The antibody in this study covered a broad surface of an ArsR-type helix-turn-helix protein from Cyanobacteriota, spanning several helices, the loops beside them and a small patch of strands. Charged side chains lay among nonpolar ones across this face.

Target sequence: MDVLAEYFKVFSEPNRLAVLDALRDGPLNVTAVVEHTGLSQALVSKHLKLLTIAGVVQRRPQGSLVFYEVSDRAVFRLITQAEKLLLATRRQQLDALAASL

Starting antibody variable domains: VH: EVQLVESGGGLVQPGGSLRLSCAASGFIFILHNMNWVRQAPGKGLEWVSYINSRLGAAYYADSVKGRFTISRDNAKNSLYLQMNSLRAEDTAVYYCARLVARFPDDDDEDLEDYWGQGTLVTVSS VL: DIVMTQSPLSLPVTPGEPASISCRSSQSLLLFNGYNYLDWYLQKPGQSPQLLIYLASNRDSGVPDRFSGSGSGTDFTLKISRVEAEDVGVYYCMQSRDGRTFGQGTRLEIK

Residues were numbered sequentially along each chain, not by an antibody convention. All structures and effects on binding were computed, so they are plausible estimates rather than measurements. Each trial was built on the leading design at that point, called the reference, and compared with it.

## Trial 1: Light-chain position 37

With light-chain Y37R, predicted affinity fell sharply. The tyrosine, in CDR-L1, had only grazed the target's Asp25–Gly26–Pro27 loop, and the variant could not be placed reliably. Such light contact hardly explained the loss, though the ring may have supported the surrounding binder loops.

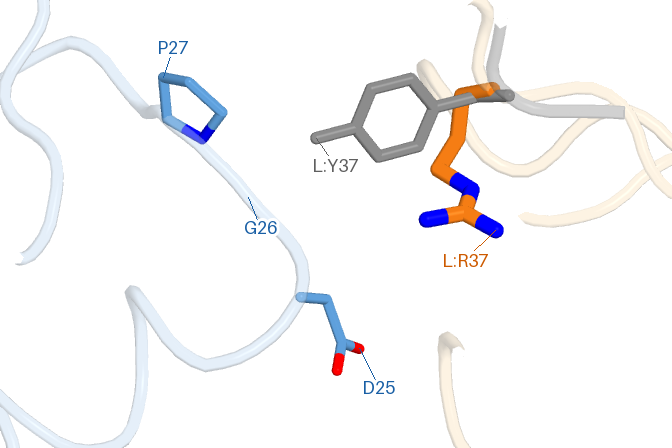
Light-chain Y37R beside target Asp25, Gly26 and Pro27, with the old side chain gray, the new one orange and target residues blue. Each close-up shows one of several predicted models, with close polar atoms joined by dashes; the text goes by what most predictions agree on, which may be fewer bonds.

## Trial 2: CDR-H1 and CDR-H2

Heavy-chain L31F, S53N and L55V left predicted affinity about level and were not kept. Heavy-chain Phe31 added target Leu87 to the existing contact with Glu83, while Val55 stayed against target Ala18 but exchanged Leu39 for Thr37. Heavy-chain Asn53, like serine, only brushed target Asp21. The chemical character of each site was largely conserved.

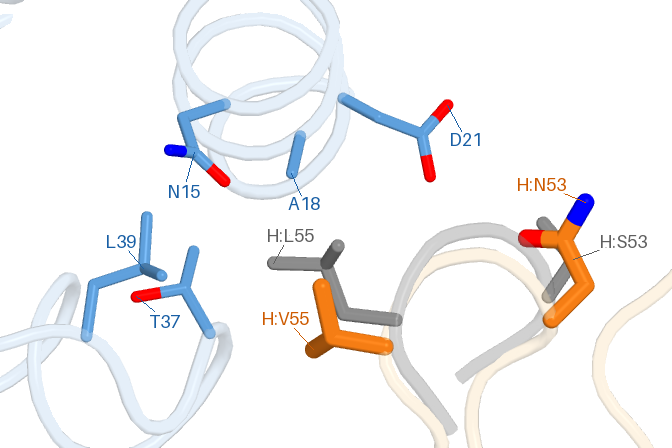
Heavy-chain L55V and S53N near target Ala18, Asp21, Thr37 and Leu39.

## Trial 3: Heavy-chain position 54

Predicted affinity was essentially unchanged by heavy-chain R54Y, and arginine stayed. Both side chains lay against target Leu17, Ala18 and Asp21. The arginine's salt bridge to target Glu83 disappeared, as did one between heavy-chain Glu109 and target Lys84. Covering this helical patch may have mattered more than supplying a charge.

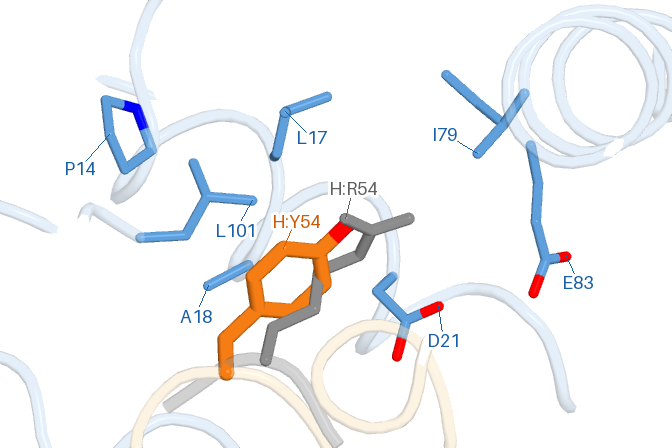
Heavy-chain R54Y near target Leu17, Ala18, Asp21 and Glu83.

## Trial 4: CDR-H2 and CDR-L1

Heavy-chain Y50E with light-chain F32L and Y37R lowered predicted affinity. Heavy-chain position 50 lost its slight contact with target His36. Light-chain Leu32 still met target Pro27, Gln62 and Phe67, but a backbone hydrogen bond replaced the ring's packing against Arg60. Light-chain Arg37 merely skimmed target Asp25. Removing aromatic surface was a plausible cost, although the loss was, for unclear reasons, smaller than with Y37R alone.

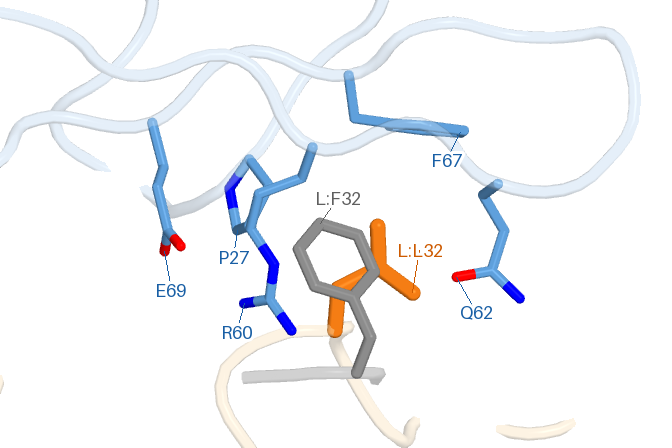
Light-chain F32L among target Pro27, Arg60, Gln62 and Phe67.

## Trial 5: Three binding loops

Predicted affinity fell with heavy-chain L31P and Y59F plus light-chain Y37M. Lacking a hydroxyl, heavy-chain Phe59 still rested on target Glu35 and His36 but no longer hydrogen-bonded to their backbone. Heavy-chain Pro31 kept contact with target Glu83, and light-chain Met37 grazed only Asp25 of the target loop. New contacts from heavy-chain Tyr50 and Ser53 did not compensate, and no single cause could be separated.

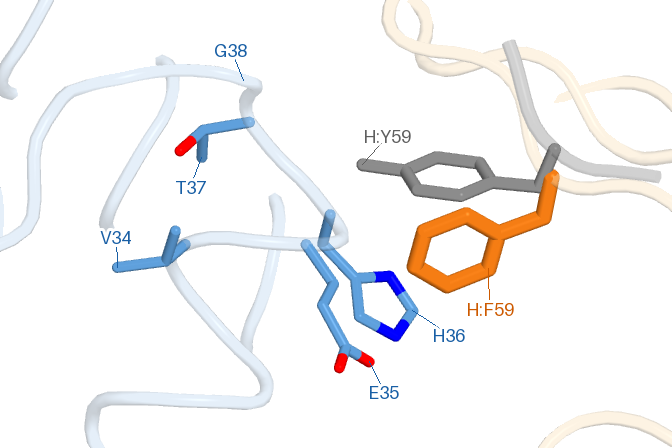
Heavy-chain Y59F beside target Glu35 and His36.

## Trial 6: Heavy-chain position 110

Heavy-chain D110A raised predicted affinity and became the reference. Alanine gave up this CDR-H3 position's salt bridge to target Lys84. Elsewhere, heavy-chain Ile28 settled against target Glu83 and Leu86, with a backbone hydrogen bond to Glu83, while heavy-chain Arg54 lost its bridge to Glu83 and Leu55 left target Ala18. The gain may have come from this resettling, since exposed ion pairs often contribute little once the cost of shedding water is paid.

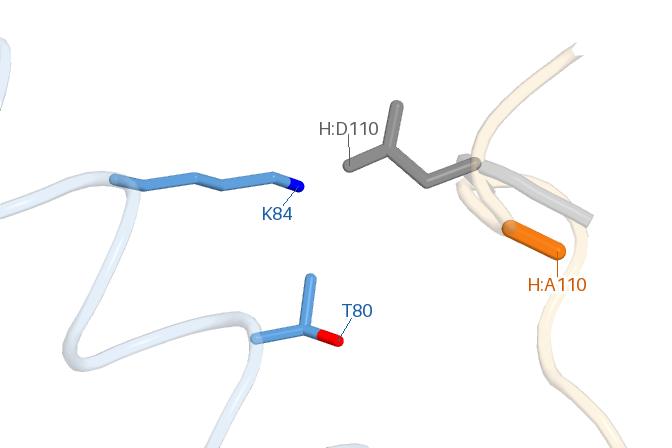
Heavy-chain D110A near target Thr80 and Lys84.

## Trial 7: Substitutions in both chains

Combining heavy-chain Y50T, R54M and D106G with light-chain F32H brought a steep fall in predicted affinity. No dependable complex emerged. In the reference, heavy-chain Arg54 and Asp106 had paired with target Asp21 and Arg73, respectively, and light-chain Phe32 had covered target Pro27 and the strand patch. Disturbing such widely separated supports together probably removed too much.

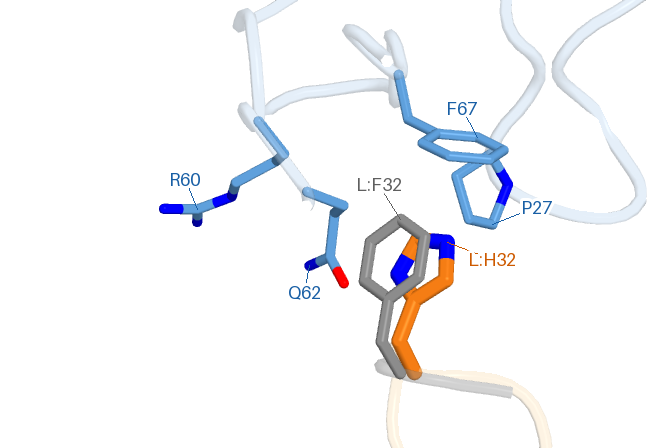
Light-chain F32H with target Pro27, Arg60, Gln62 and Phe67.

## Trial 8: Heavy-chain position 101

Heavy-chain A101G made no appreciable difference to predicted affinity and was set aside. Alanine had lightly touched target Asp25, and glycine lightly touched Asp25 and Arg73. Salt bridges appeared from heavy-chain Asp105 and Asp107 to target Arg73 and Arg77, respectively, without net benefit. The methyl group seemed dispensable.

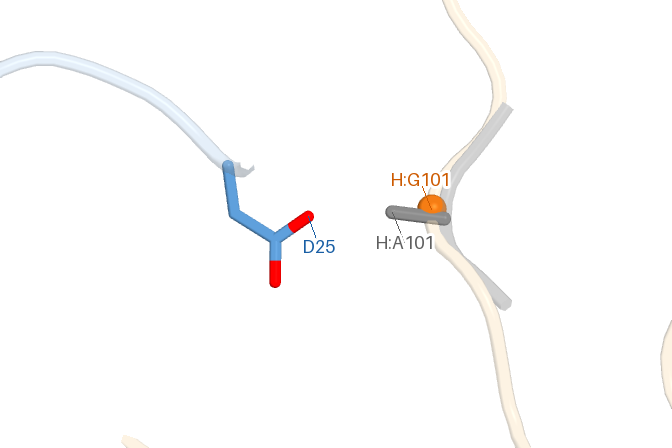
Heavy-chain A101G beside target Asp25.

## Trial 9: Across the heavy chain

Predicted affinity dropped heavily with heavy-chain G26N, F27T, Y50H and F103E, and the binding mode became uncertain. The first three sites had made only marginal contacts, whereas heavy-chain Phe103 had rested against target Asp25 and Arg73. Replacing that ring with a carboxylate near Asp25 could have been repulsive, but the other substitutions may also have distorted the loops.

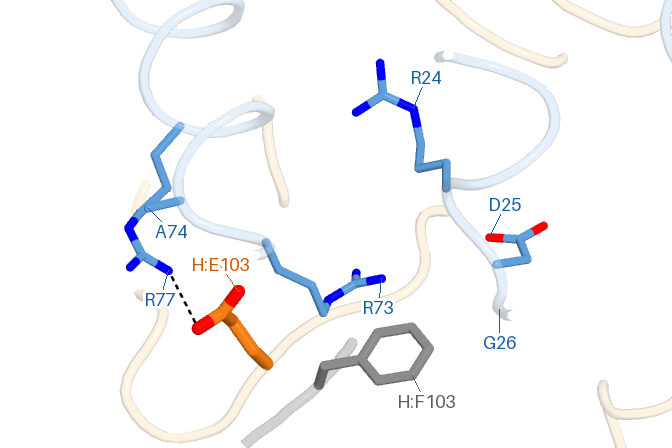
Heavy-chain F103E near target Arg24, Asp25 and Arg73.

## Trial 10: Heavy-chain positions 32, 53 and 55

Under heavy-chain H32D, S53Y and L55K, predicted affinity fell. Heavy-chain His32 had hydrogen-bonded to target Glu83, whereas aspartate, of like charge to that partner, made no lasting contact. Heavy-chain Tyr53 bonded to Glu83 in place of serine's bond to target Asp21. Heavy-chain Lys55 abandoned target Thr37 and Leu39 for Asn15 and Ala18, and heavy-chain Ile28 lost its recently gained contacts. The new polar bonds apparently did not repay these losses.

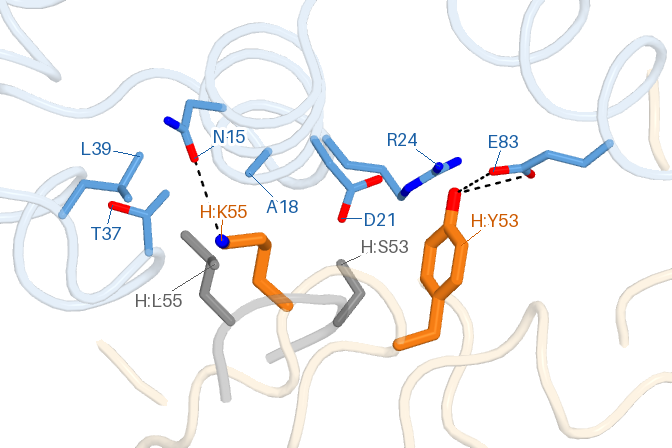
Heavy-chain L55K and S53Y among target Asn15, Ala18, Asp21, Thr37, Leu39 and Glu83.

## Trial 11: Light-chain position 37 again

Light-chain Y37G caused a large fall in predicted affinity. In this reference the tyrosine hydrogen-bonded to the backbone of target Asp25, and with glycine no trustworthy placement was found. Since arginine had also been costly when that bond was absent, the ring's shape and bulk seemed the likelier requirement.

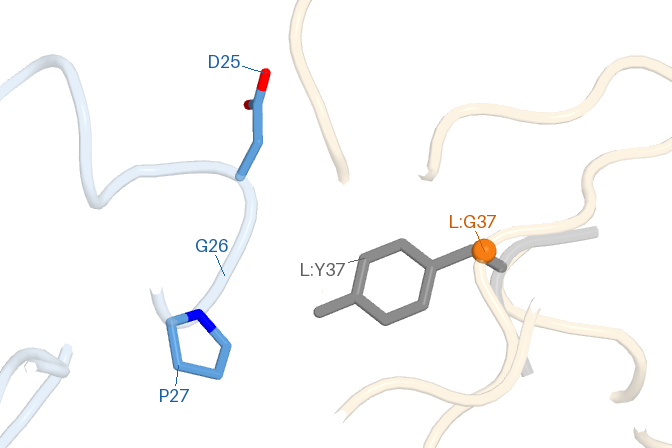
Light-chain Y37G beside target Asp25, Gly26 and Pro27.

## Trial 12: Heavy-chain position 106

Heavy-chain D106Y reduced predicted affinity. Tyrosine surrendered the salt bridge to target Arg73, instead lying against Phe76 and Arg77 and hydrogen-bonding to Thr80 and the Phe76 backbone. Heavy-chain Ser53 also lost its bond to target Asp21. Despite the ring's new contacts, a small acid appeared better suited to this arginine-rich region.

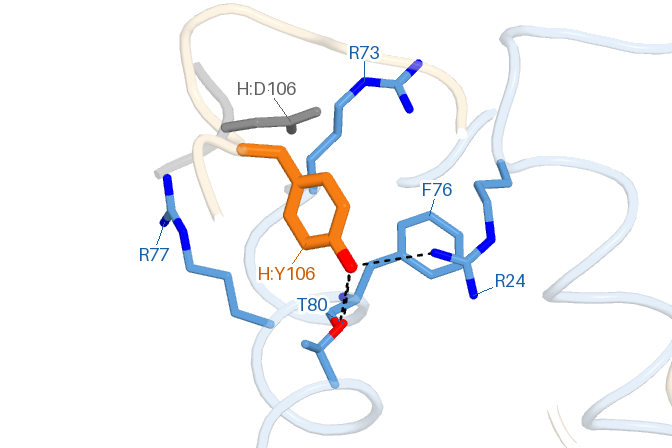
Heavy-chain D106Y among target Arg73, Phe76, Arg77 and Thr80.

## Trial 13: CDR-H1 and CDR-H3

A fall in predicted affinity followed heavy-chain H32F, L111D and E112K. Phenylalanine could not reproduce histidine's hydrogen bond to target Glu83 and lost contact, and heavy-chain Ile28 lost its backbone bond to the same residue. Heavy-chain positions 111 and 112 had no persistent target contact before or after, though their altered charges could have affected the loop.

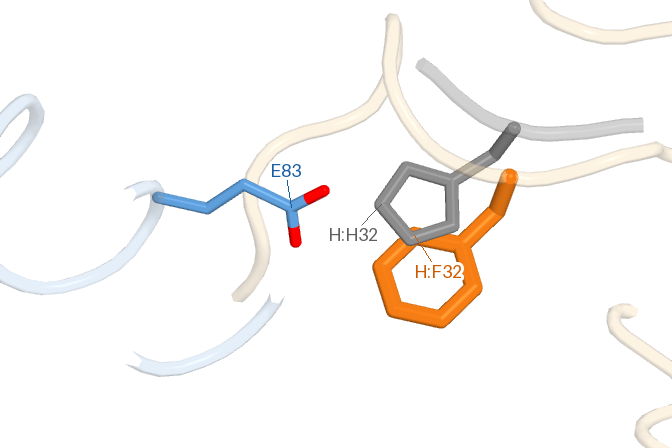
Heavy-chain H32F near target Glu83.

## Trial 14: CDR-H2 and CDR-H3

Predicted affinity rose with heavy-chain S53R, A101G and A110D, and this variant became the reference. Where serine had hydrogen-bonded to target Asp21, arginine formed salt bridges to both Asp21 and Glu83. Heavy-chain Gly101 made a backbone hydrogen bond to target Arg24, and the restored Asp110 paired again with target Lys84. Heavy-chain Arg54 regained its bridge to Glu83, while the Ile28 contacts from trial 6 vanished.

A long cation between acidic residues was an attractive explanation, particularly as A101G alone had been neutral and Asp110 previously unfavorable. However, S53R was never tested alone.

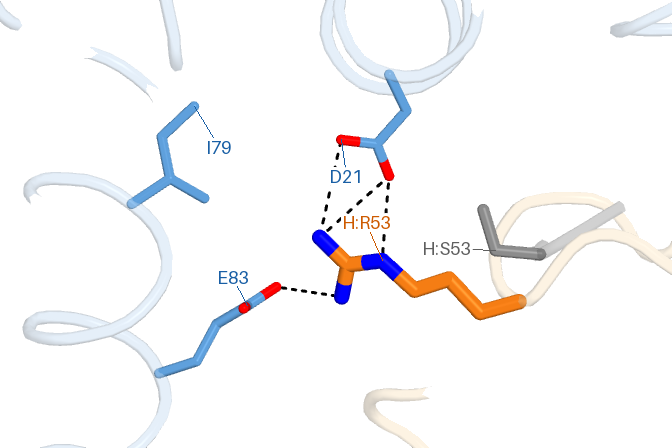
Heavy-chain S53R with target Asp21, Ile79 and Glu83.

## Trial 15: Light-chain position 33

With light-chain N33S, predicted affinity declined. Asparagine had lain against target Pro27, while the shorter serine only brushed target Glu69. Light-chain Tyr37 lost its bond to target Asp25, and heavy-chain Arg54 its bridge to target Asp21. New backbone bonds to target Asp25 and Gln62 did not make up the difference, suggesting that asparagine helped seat CDR-L1.

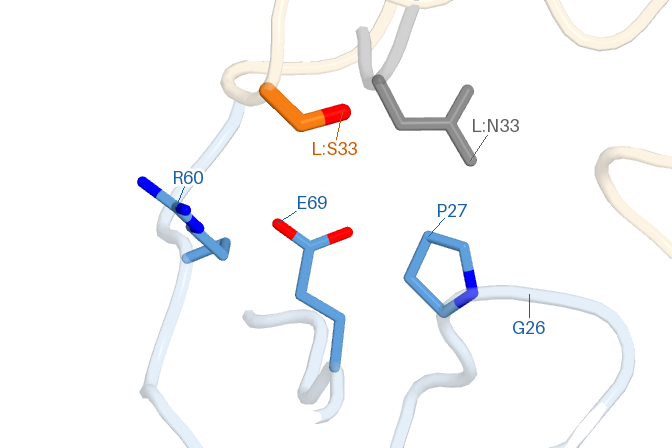
Light-chain N33S near target Pro27, Arg60 and Glu69.

## Trial 16: Heavy-chain positions 54 and 57, light-chain 33

Heavy-chain R54E and A57P with light-chain N33S sent predicted affinity far down. The complex could not be modelled with confidence. Glutamate put a negative charge where arginine had paired with target Asp21 and Glu83, so repulsion was plausible. Proline might also have strained CDR-H2 where alanine met target Thr37, and N33S was already unfavorable alone.

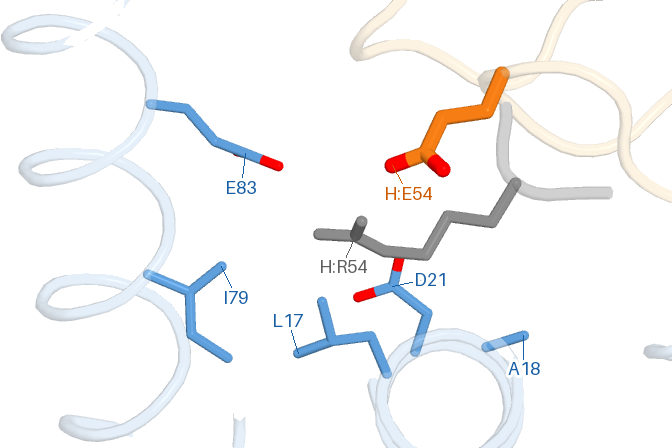
Heavy-chain R54E, laid onto the earlier design's pose, near target Leu17, Ala18, Asp21 and Glu83.

## Trial 17: CDR-H3 and CDR-L3

Heavy-chain V100Y, F103Y and L111Y with light-chain G99R raised predicted affinity, and all were kept. Heavy-chain Tyr100 and Tyr111 lay against target Arg24, which valine and leucine had scarcely reached, and Tyr111 hydrogen-bonded to target Thr80. Heavy-chain Tyr103 retained the ring contacts with target Asp25 and Arg73 and added a bond to the Asp25 backbone. Light-chain Arg99 paired with target Glu35, where glycine had offered no contact.

Aromatic rings suit the flat, charged end of arginine, but the gain belonged to the group as a whole. It came despite the loss of the links from heavy-chain Arg54 to target Asp21 (its salt bridge) and from light-chain Tyr37 to target Asp25.

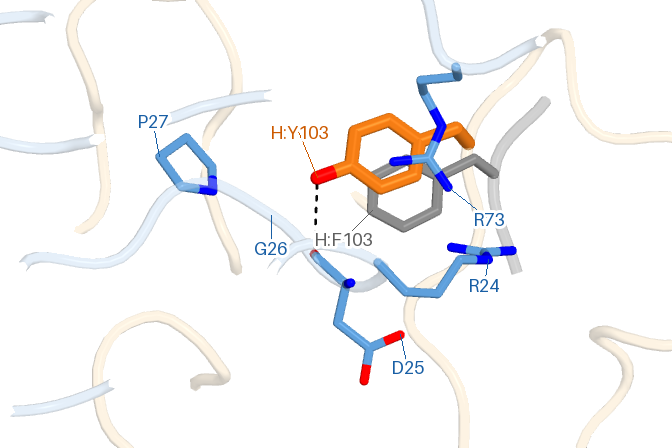
Heavy-chain F103Y beside target Arg24, Asp25 and Arg73.

## The resulting design

The variant from trial 17 was the best overall, with a confidently modelled interface and predicted affinity far above the start. It carried heavy-chain S53R, V100Y, A101G, F103Y and L111Y, and light-chain G99R.

Final sequence: VH: EVQLVESGGGLVQPGGSLRLSCAASGFIFILHNMNWVRQAPGKGLEWVSYINRRLGAAYYADSVKGRFTISRDNAKNSLYLQMNSLRAEDTAVYYCARLYGRYPDDDDEDYEDYWGQGTLVTVSS VL: DIVMTQSPLSLPVTPGEPASISCRSSQSLLLFNGYNYLDWYLQKPGQSPQLLIYLASNRDSGVPDRFSGSGSGTDFTLKISRVEAEDVGVYYCMQSRDRRTFGQGTRLEIK

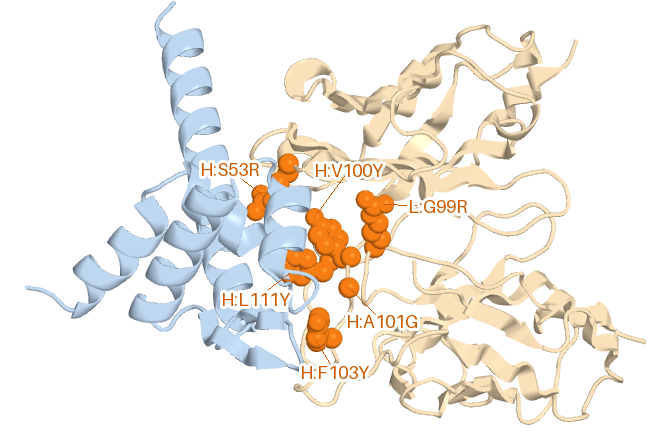
The whole final complex, with the target pale blue, the binder pale orange and side chains that differ from the start shown as orange spheres.

The predictions favored charge matching at the target's helices: heavy-chain Arg53 facing Asp21 and Glu83, heavy-chain Asp106 facing Arg24 and Arg73, and light-chain Arg99 facing Glu35. Heavy-chain position 54 accepted arginine or tyrosine over target Leu17 and Ala18, while the bridge to target Lys84 appeared optional.

Favored designs also placed tyrosines at heavy-chain 100 and 111 against target Arg24, at 103 by target Asp25 and at 59 by target His36. Nonpolar residues at heavy-chain 28, 30 and 31 covered target Leu87, and heavy-chain Leu55 covered target Leu39. Around target Pro27 and the strands, the preferred light chain retained Phe32, Asn33 and Tyr37, although only the latter two were tested singly.

The predictions argued against replacing light-chain Tyr37, shortening light-chain Asn33 or exchanging heavy-chain Asp106 for a ring. More tentatively, because the evidence came from combined substitutions, they disfavored removing heavy-chain His32 or placing acids near the target's Asp21, Asp25 and Glu83.